The target is human Hikeshi (HIKESHI), a protein that carries Hsp70 chaperones into the nucleus during heat stress. The site of interest is a surface of strands and loops that mixes hydrophobic and charged side chains.

Target sequence: MFGCLVAGRLVQTAAQQVAEDKFVFDLPDYESINHVVVFMLGTIPFPEGMGGSVYFSYPDSNGMPVWQLLGFVTNGKPSAIFKISGLKSGEGSQHPFGAMNIVRTPSVAQIGISVELLDSMAQQTPVGNAAVSSVDSFTQFTQKMLDNFYNFASSFAVSQAQMTPSPSEMFIPANVVLKWYENFQRRLAQNPLFW

Starting binder, a helical miniprotein of 119 residues: TPYAKAMLLRWKAILYRKQGDLEKAIEKLEEALRLNPKDPYAYLSLGKIYKRKGELEKAKEAFERAIEINPDSPLAWYMLARLYEEEGDTEEALKEYEEAYELDPENEEIKKELERLEK

The two are predicted to dock like this:
Amino acid sequence: MFGCLVAGRLVQTAAQQVAEDKFVFDLPDYESINHVVVFMLGTIPFPEGMGGSVYFSYPDSNGMPVWQLLGFVTNGKPSAIFKISGLKSGEGSQHPFGAMNIVRTPSVAQIGISVELLDSMAQQTPVGNAAVSSVDSFTQFTQKMLDNFYNFASSFAVSQAQMTPSPSEMFIPANVVLKWYENFQRRLAQNPLFW
Amino acid sequence: TPYAKAMLLRWKAILYRKQGDLEKAIEKLEEALRLNPKDPYAYLSLGKIYKRKGELEKAKEAFERAIEINPDSPLAWYMLARLYEEEGDTEEALKEYEEAYELDPENEEIKKELERLEK
Repeated sequence: MFGCLVAGRLVQTAAQQVAEDKFVFDLPDYESINHVVVFMLGTIPFPEGMGGSVYFSYPDSNGMPVWQLLGFVTNGKPSAIFKISGLKSGEGSQHPFGAMNIVRTPSVAQIGISVELLDSMAQQTPVGNAAVSSVDSFTQFTQKMLDNFYNFASSFAVSQAQMTPSPSEMFIPANVVLKWYENFQRRLAQNPLFW
Repeated sequence: TPYAKAMLLRWKAILYRKQGDLEKAIEKLEEALRLNPKDPYAYLSLGKIYKRKGELEKAKEAFERAIEINPDSPLAWYMLARLYEEEGDTEEALKEYEEAYELDPENEEIKKELERLEK
């Protein structure tokens, strides 16, 4: 379904579902976070004509959530990197999370994903300092982050002969990471502007 | 898995609903409920579709079924309250908004609807 990654933290893959089409990840200690990666796990693609709008939420001085549109993920663009370091005091965006059962903890920010029509997403404008500013810069940054993610995850890979069973530890098969990496590179090479 | 397939069917139903093909949306939700009979989000979607069709008793039944499956979700109570308000039944709408408020007292949107109706 969806994944959320912050540098130096474990990958989150268990989003809280808060509506039929809305999912949330908690970001504790959000003030130390500069970038967040949102990606599709590849097990459940969007239906044709749909995608995901990605929002960042933090509590304001009154404890009220302030939601900001970061950008999008789609079947054609299944991962995105967002800069959030400049958003922790910005103004809110129009958002679809108003009446949701969202657990609100005063010092915890959230990433919200809303499954929407691509046509509706085309009418939305992300906050200006959250997105990568150009296709070439975005492609280069995304490639570097994906290479770093692959190298990081692969550093935990073990051969079957070296595995030590531990019910408290989670392992990522290296071939799953490589397959994702190769598929994403191929899609970027075909048309980085088809999004 | 049956759960993953049911979720994809719900998302297809959302697509059909937004395109105005309400009958295909219902078909996909019924198909999803055969795979996951206790899916509160499928019933929430059905309730939205029946409301749009003007079949208000079926809409109420769907939202009430969603509440029965997950009574701790303020969303289902909120949607039921919105339905009663549209029917002009302000007293029942207030009761359902209050249930949603008790479940999520920090939700400013629910608070705003309660304050608006109490004026």

All structures and binding outcomes here are computed predictions, and none comes from an experiment. Each design is built from, and compared with, the best so far, called the baseline. The first baseline is the starting binder, which cannot be placed on the target with confidence.

## Design 1: helices 1 and 3

Do R10Y, W11R and S45K improve complementarity with the target? No, predicted binding is just as poor. An aromatic ring and a positive charge trade places on binder helix 1, and helix 3 gains a lysine. Neither version has a reliable pose, so there are no contacts to interpret. The baseline stays.

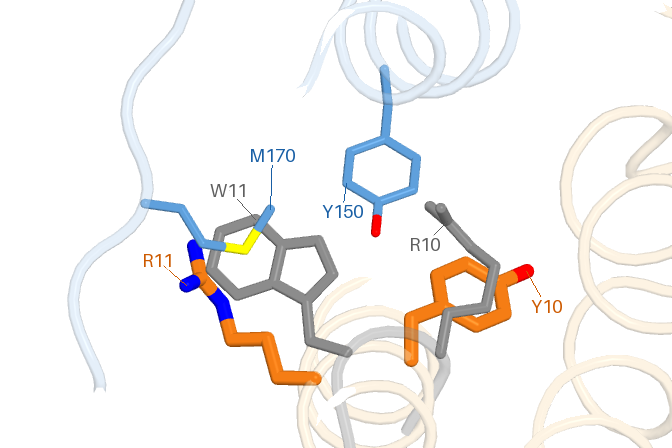
W11R and R10Y near target Tyr150 and Met170, with the old binder laid onto the new pose, old side chains gray, new ones orange and target residues blue. Here and below, any dashes link polar atoms that lie close in one sampled model; the discussion ignores those that don't recur across predictions.

## Design 2: positions 51, 97 and 104

Would you expect K51E, Y97L and D104A to destabilise the binder–target complex? No, the complex is predicted to be stabilised, and this becomes the baseline. The binder now has a defined pose, yet none of its new residues, Glu51 on helix 3, Leu97 on helix 6 or Ala104 in a loop, keeps a steady contact with the target. Direct contacts do not explain the gain, and this design alone cannot say which substitution matters.

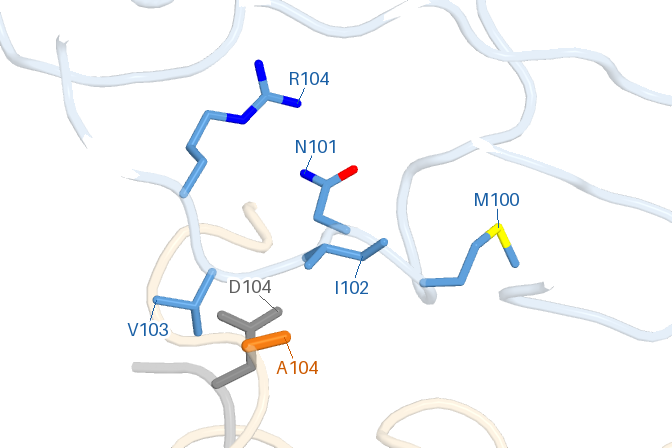
D104A beside the target loop from Met100 to Arg104.

## Design 3: two changes on helix 3

Would L44N and E51Y likely compromise the binder's hold on the target? Yes, the predicted hold weakens slightly, and the baseline stays. Neither binder Leu44 nor Glu51 has a lasting target contact, but the pose becomes uncertain once they are replaced. One possibility is that a polar asparagine in place of leucine disturbs the binder's own packing.

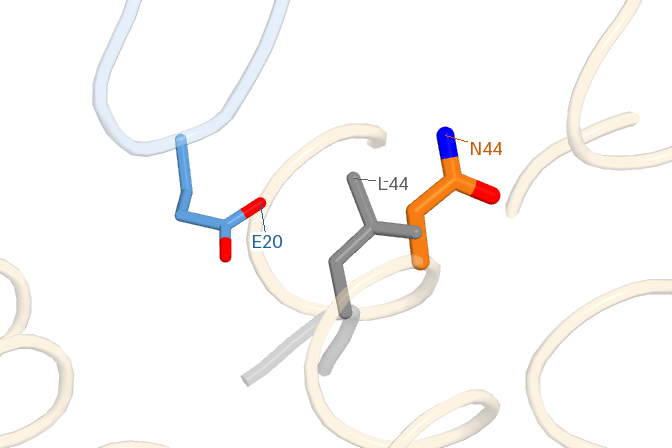
L44N with target Glu20.

## Design 4: three arginines and a methionine

Do K12R, Q19R, E51R and E106M improve the fit at the interface? Yes, predicted binding improves, and all four enter the baseline. On binder helix 1, Arg12 only grazes target Pro47, as the lysine does, while Arg19 rests against target Leu117, where glutamine has no steady partner. Binder Arg51 stays out of contact. Replacing the unengaged binder Glu106 with methionine lays a flexible hydrophobic chain against target Gly63 and Met64.

Elsewhere, binder Trp11 meets target Asp21, and binder Asn107 loses a hydrogen bond to the backbone of target Ala99. The added packing may explain the gain, but no substitution is tested alone.

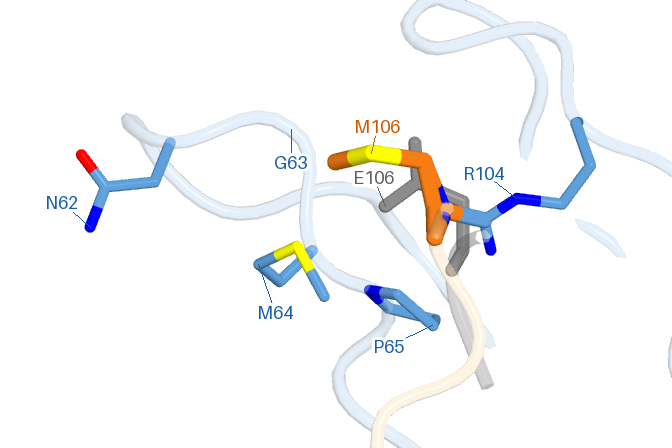
E106M with target Asn62, Gly63, Met64, Pro65 and Arg104.

## Design 5: helices 1 and 5

Would you expect A4V, K5R and M79R to destabilise the complex? Yes, the modelled complex is slightly less stable, so none is kept. Binder Val4 reaches target Ile44, which the alanine does not, while binder positions 5 and 79 have no steady partner before or after. Binder Met7 leaves target Ile44 for Met1 and Phe23, and binder Trp11 trades target Asp21 for Phe2. Binder Arg17 loses its salt bridge to target Glu20, which may outweigh the new hydrophobic packing.

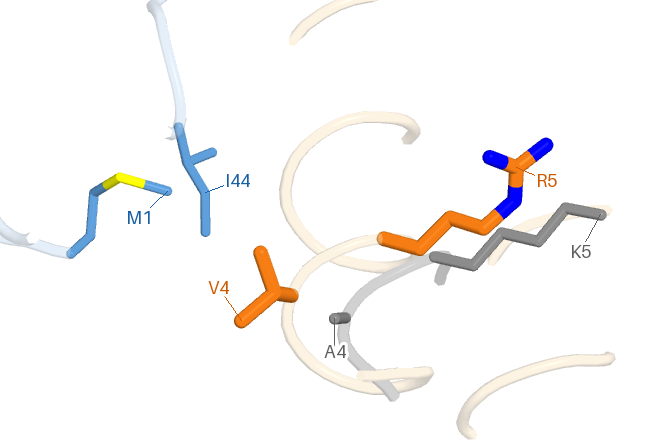
A4V and K5R with target Met1 and Ile44.

## Design 6: loop position 107

Would N107Y likely compromise the binder's hold? Yes, it is predicted to loosen, and the asparagine stays. Binder Asn107 hydrogen-bonds to the backbone of target Gly98 and lies against Ala99. Tyrosine spreads over target Trp67, Phe97 through Met100, and Ile102, with hydrogen bonds to Trp67 and the Phe97 backbone.

However, binder Pro74 and Leu75 part from target Ile102 and Met100, and binder Lys18 loses its salt bridge to target Asp21. The bulky ring seems to win its contacts at the expense of the wider fit.

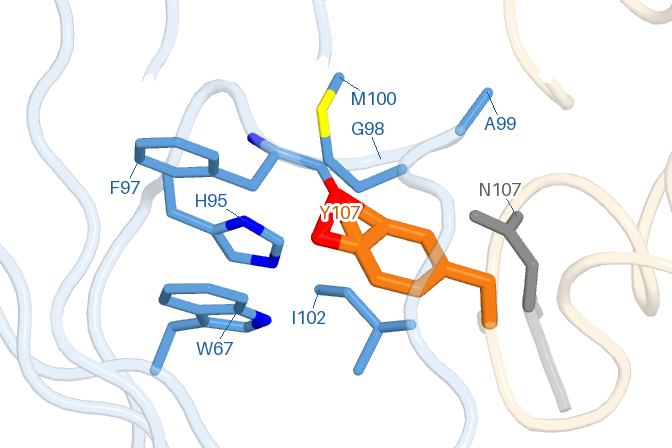
N107Y among target Trp67, His95, Phe97 through Met100, and Ile102.

## Design 7: positions 51, 79 and 106

Do R51K, M79R and M106E improve complementarity? No, predicted binding is about the same, and the baseline stands. Binder position 51 still has no partner. Binder Arg79, unlike the methionine, forms a salt bridge with target Glu20, while binder Glu106 gives up the packing against target Gly63 and Met64 and merely brushes target Arg104 and Pro106. The gain and loss may cancel.

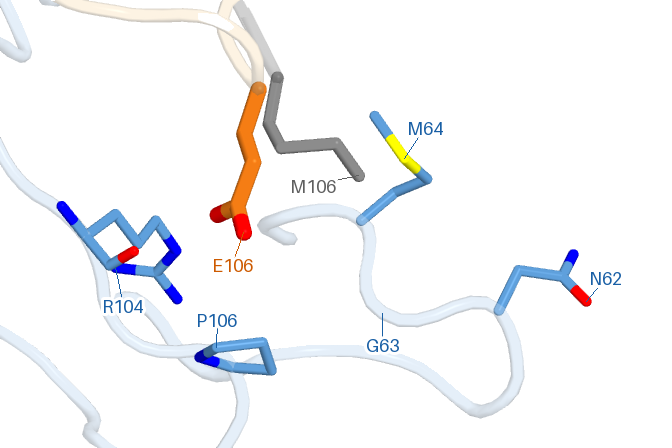
M106E with target Asn62, Gly63, Met64, Arg104 and Pro106.

## Design 8: loop position 104

Would you expect A104D to destabilise the complex? Yes, computed stability falls, and alanine is retained. Binder Ala104 only skims target Asn101, whereas the restored aspartate forms a salt bridge with target Arg104. Helix 1 gains some packing, but binder Lys18, Pro74 and Leu75 lose the same contacts as in design 6. The charge pair may favor a poorer overall arrangement. This lone reversal suggests that D104A contributes to the gain in design 2.

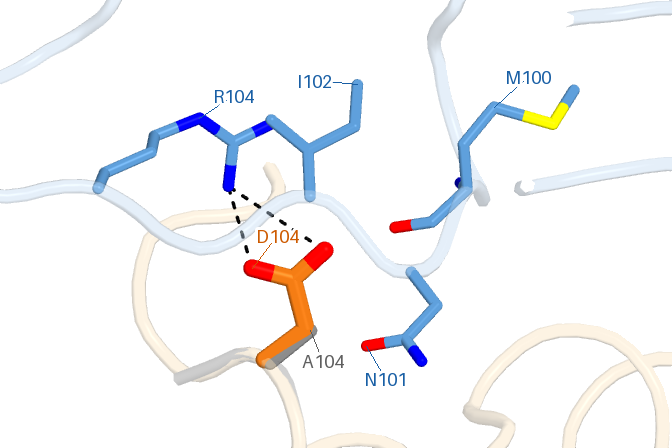
A104D with target Met100, Asn101, Ile102 and Arg104.

## Design 9: two changes on helix 1

Would K5R and R10M likely compromise the binder's hold? Unlikely; the hold is predicted to tighten, and both join the baseline. Binder position 5 stays out of contact. Binder Arg10 hydrogen-bonds to the backbone of target Glu20, whereas methionine leans against that residue.

Binder Ala4 now meets target Ile44, and binder Met7 meets target Met1 and Phe23, while binder Trp11 and Lys18 release target Asp21. Helix 1 may sit better on the hydrophobic patch, although the Met7 contacts also appear in design 5 and cannot be the whole explanation. Neither substitution is isolated.

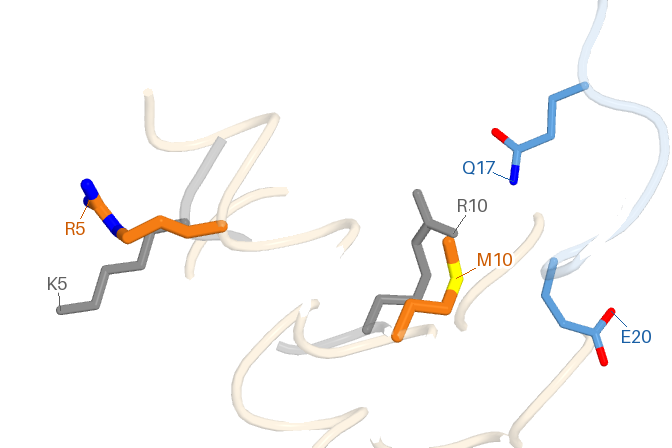
R10M and K5R with target Gln17 and Glu20.

## Design 10: positions 55, 79 and 112

Do E55D, M79R and K112E make the surfaces more complementary? No, modelled binding is essentially unchanged, and so is the baseline. Binder positions 55, in a loop, and 112, on helix 7, have no steady target contact either way. Binder Arg79 pairs with target Glu20, but binder Arg17 loses its bridge to that same residue, suggesting that one arginine simply replaces another.

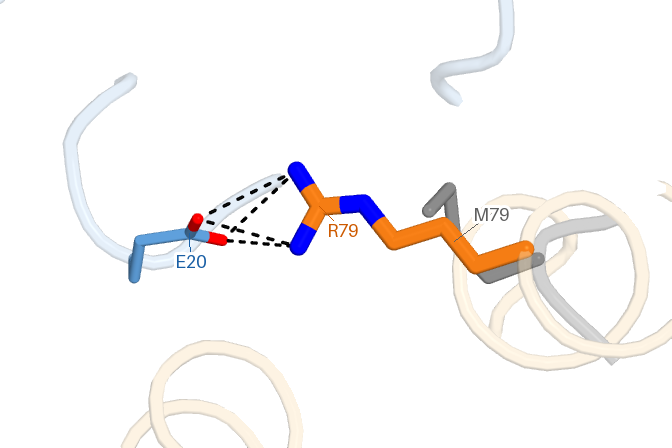
M79R with target Glu20.

## Design 11: position 4

Would you expect A4V alone to destabilise the complex? No, predicted stability stays about the same, and the valine is not adopted. Binder Ala4 already sits against target Ile44, while the branched valine only grazes Thr43 and Ile44. Binder Arg17 and Lys18 gain salt bridges to target Asp21, but binder Trp11 loses its hydrogen bond to the backbone of target Glu20. The extra bulk appears only to reshuffle contacts.

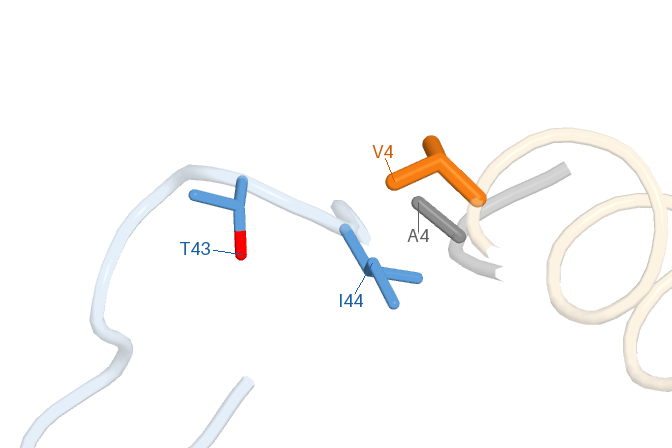
A4V with target Thr43 and Ile44.

## Design 12: position 41

Would Y41L likely compromise the binder's hold? Yes, a weaker hold is predicted, so tyrosine stays. Binder Tyr41, on helix 3, lies along target Gln17 through Glu20 and hydrogen-bonds to the Gln17 backbone. Leucine keeps only the contacts with target Gln17 and Ala19. This stretch probably suits tyrosine because it offers both a broad ring for packing and a hydroxyl for the backbone.

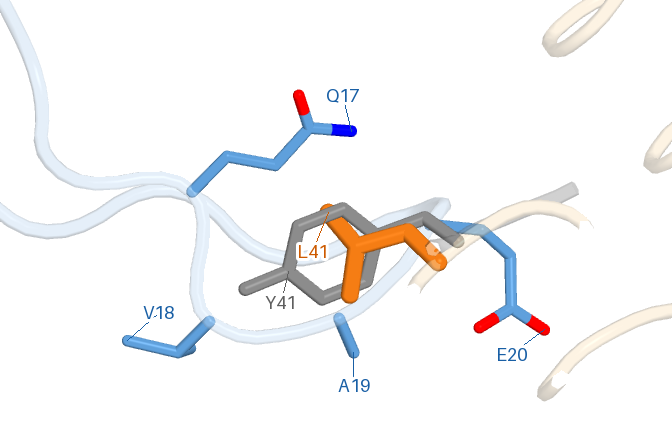
Y41L with target Gln17, Val18, Ala19 and Glu20.

## Design 13: position 3

Does Y3R improve complementarity at the interface? No, computed binding hardly moves, and the baseline remains. Binder Tyr3, at the start of helix 1, has only a glancing contact with target Gln17, and arginine has no steady one, so there is probably little to lose. Elsewhere, binder Pro74 and Leu75 gain packing while binder Arg12 and Leu15 lose some.

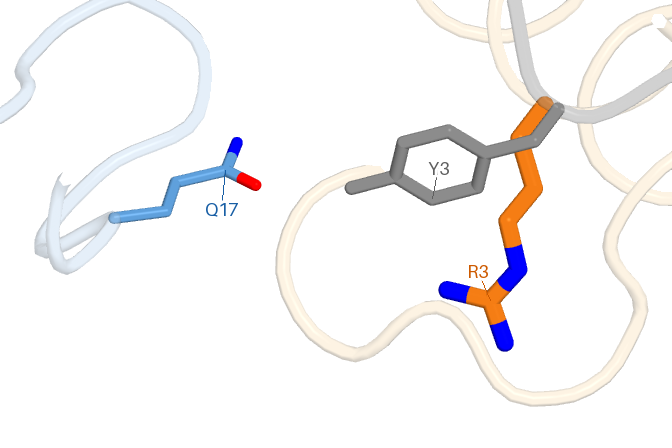
Y3R with target Gln17.

## Design 14: positions 4, 55 and 79

Would you expect A4V, E55D and M79R together to destabilise the complex? No, its predicted stability is much the same, and none is carried forward. Binder Val4 again touches target Ile44 more lightly than alanine does, binder Asp55 has no partner, and binder Arg79 bridges to target Glu20. Losses on helix 1, including binder Met7 against target Phe23, may offset the added charge pairing.

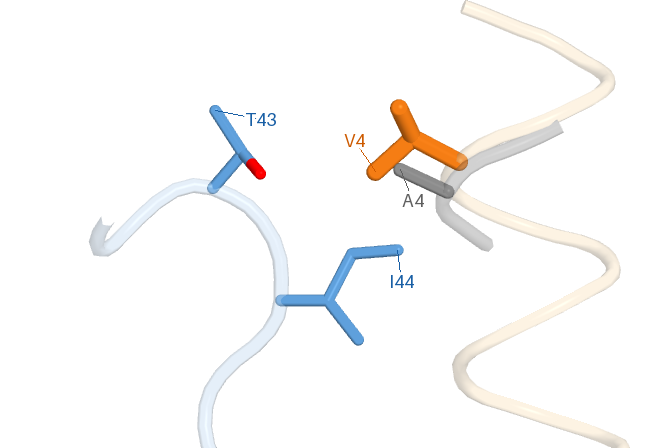
A4V beside target Thr43 and Ile44.

## What the predictions favor

Design 9 is the best overall, differing from the start by K5R, R10M, K12R, Q19R, K51R, Y97L, D104A and E106M. Its predicted binding is far better than the starting binder's, with moderate confidence in the interface.

Final sequence: TPYARAMLLMWRAILYRKRGDLEKAIEKLEEALRLNPKDPYAYLSLGKIYRRKGELEKAKEAFERAIEINPDSPLAWYMLARLYEEEGDTEEALKELEEAYELAPMNEEIKKELERLEK

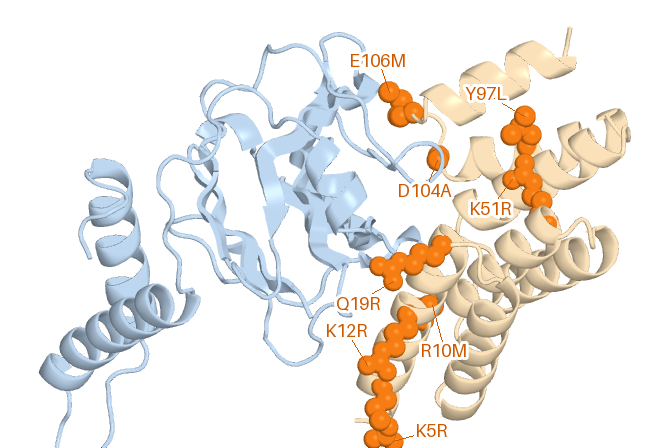
The whole final complex, with the target pale blue, the binder pale orange and side chains that differ from the start as orange spheres.

The predictions favor a hydrophobic face on binder helix 1. Binder Trp11 nestles among target Met1, Phe2, Phe23, Ile44, Phe46, Pro47 and Val115, flanked by binder Ala4, Met7, Leu8, Met10, Ile14 and Leu15. They also favor tyrosine at binder position 41, along the target strand. Positively charged binder Arg17 and Lys48 pair with target Glu20, and designs adding an arginine at binder position 79 show no gain.

Along the target loop from Gly98 to Arg104, the predictions favor a small, uncharged alanine at binder position 104 and a compact, hydrogen-bonding asparagine at 107, with nonpolar packing from binder Pro74 and Leu75. Binder Met106 adds contact with target Met64, though its own contribution is uncertain.

They argue against aspartate at binder position 104, tyrosine at 107 and leucine at 41. On this target, a new salt bridge or larger side chain is best judged together with the modelled contacts it displaces.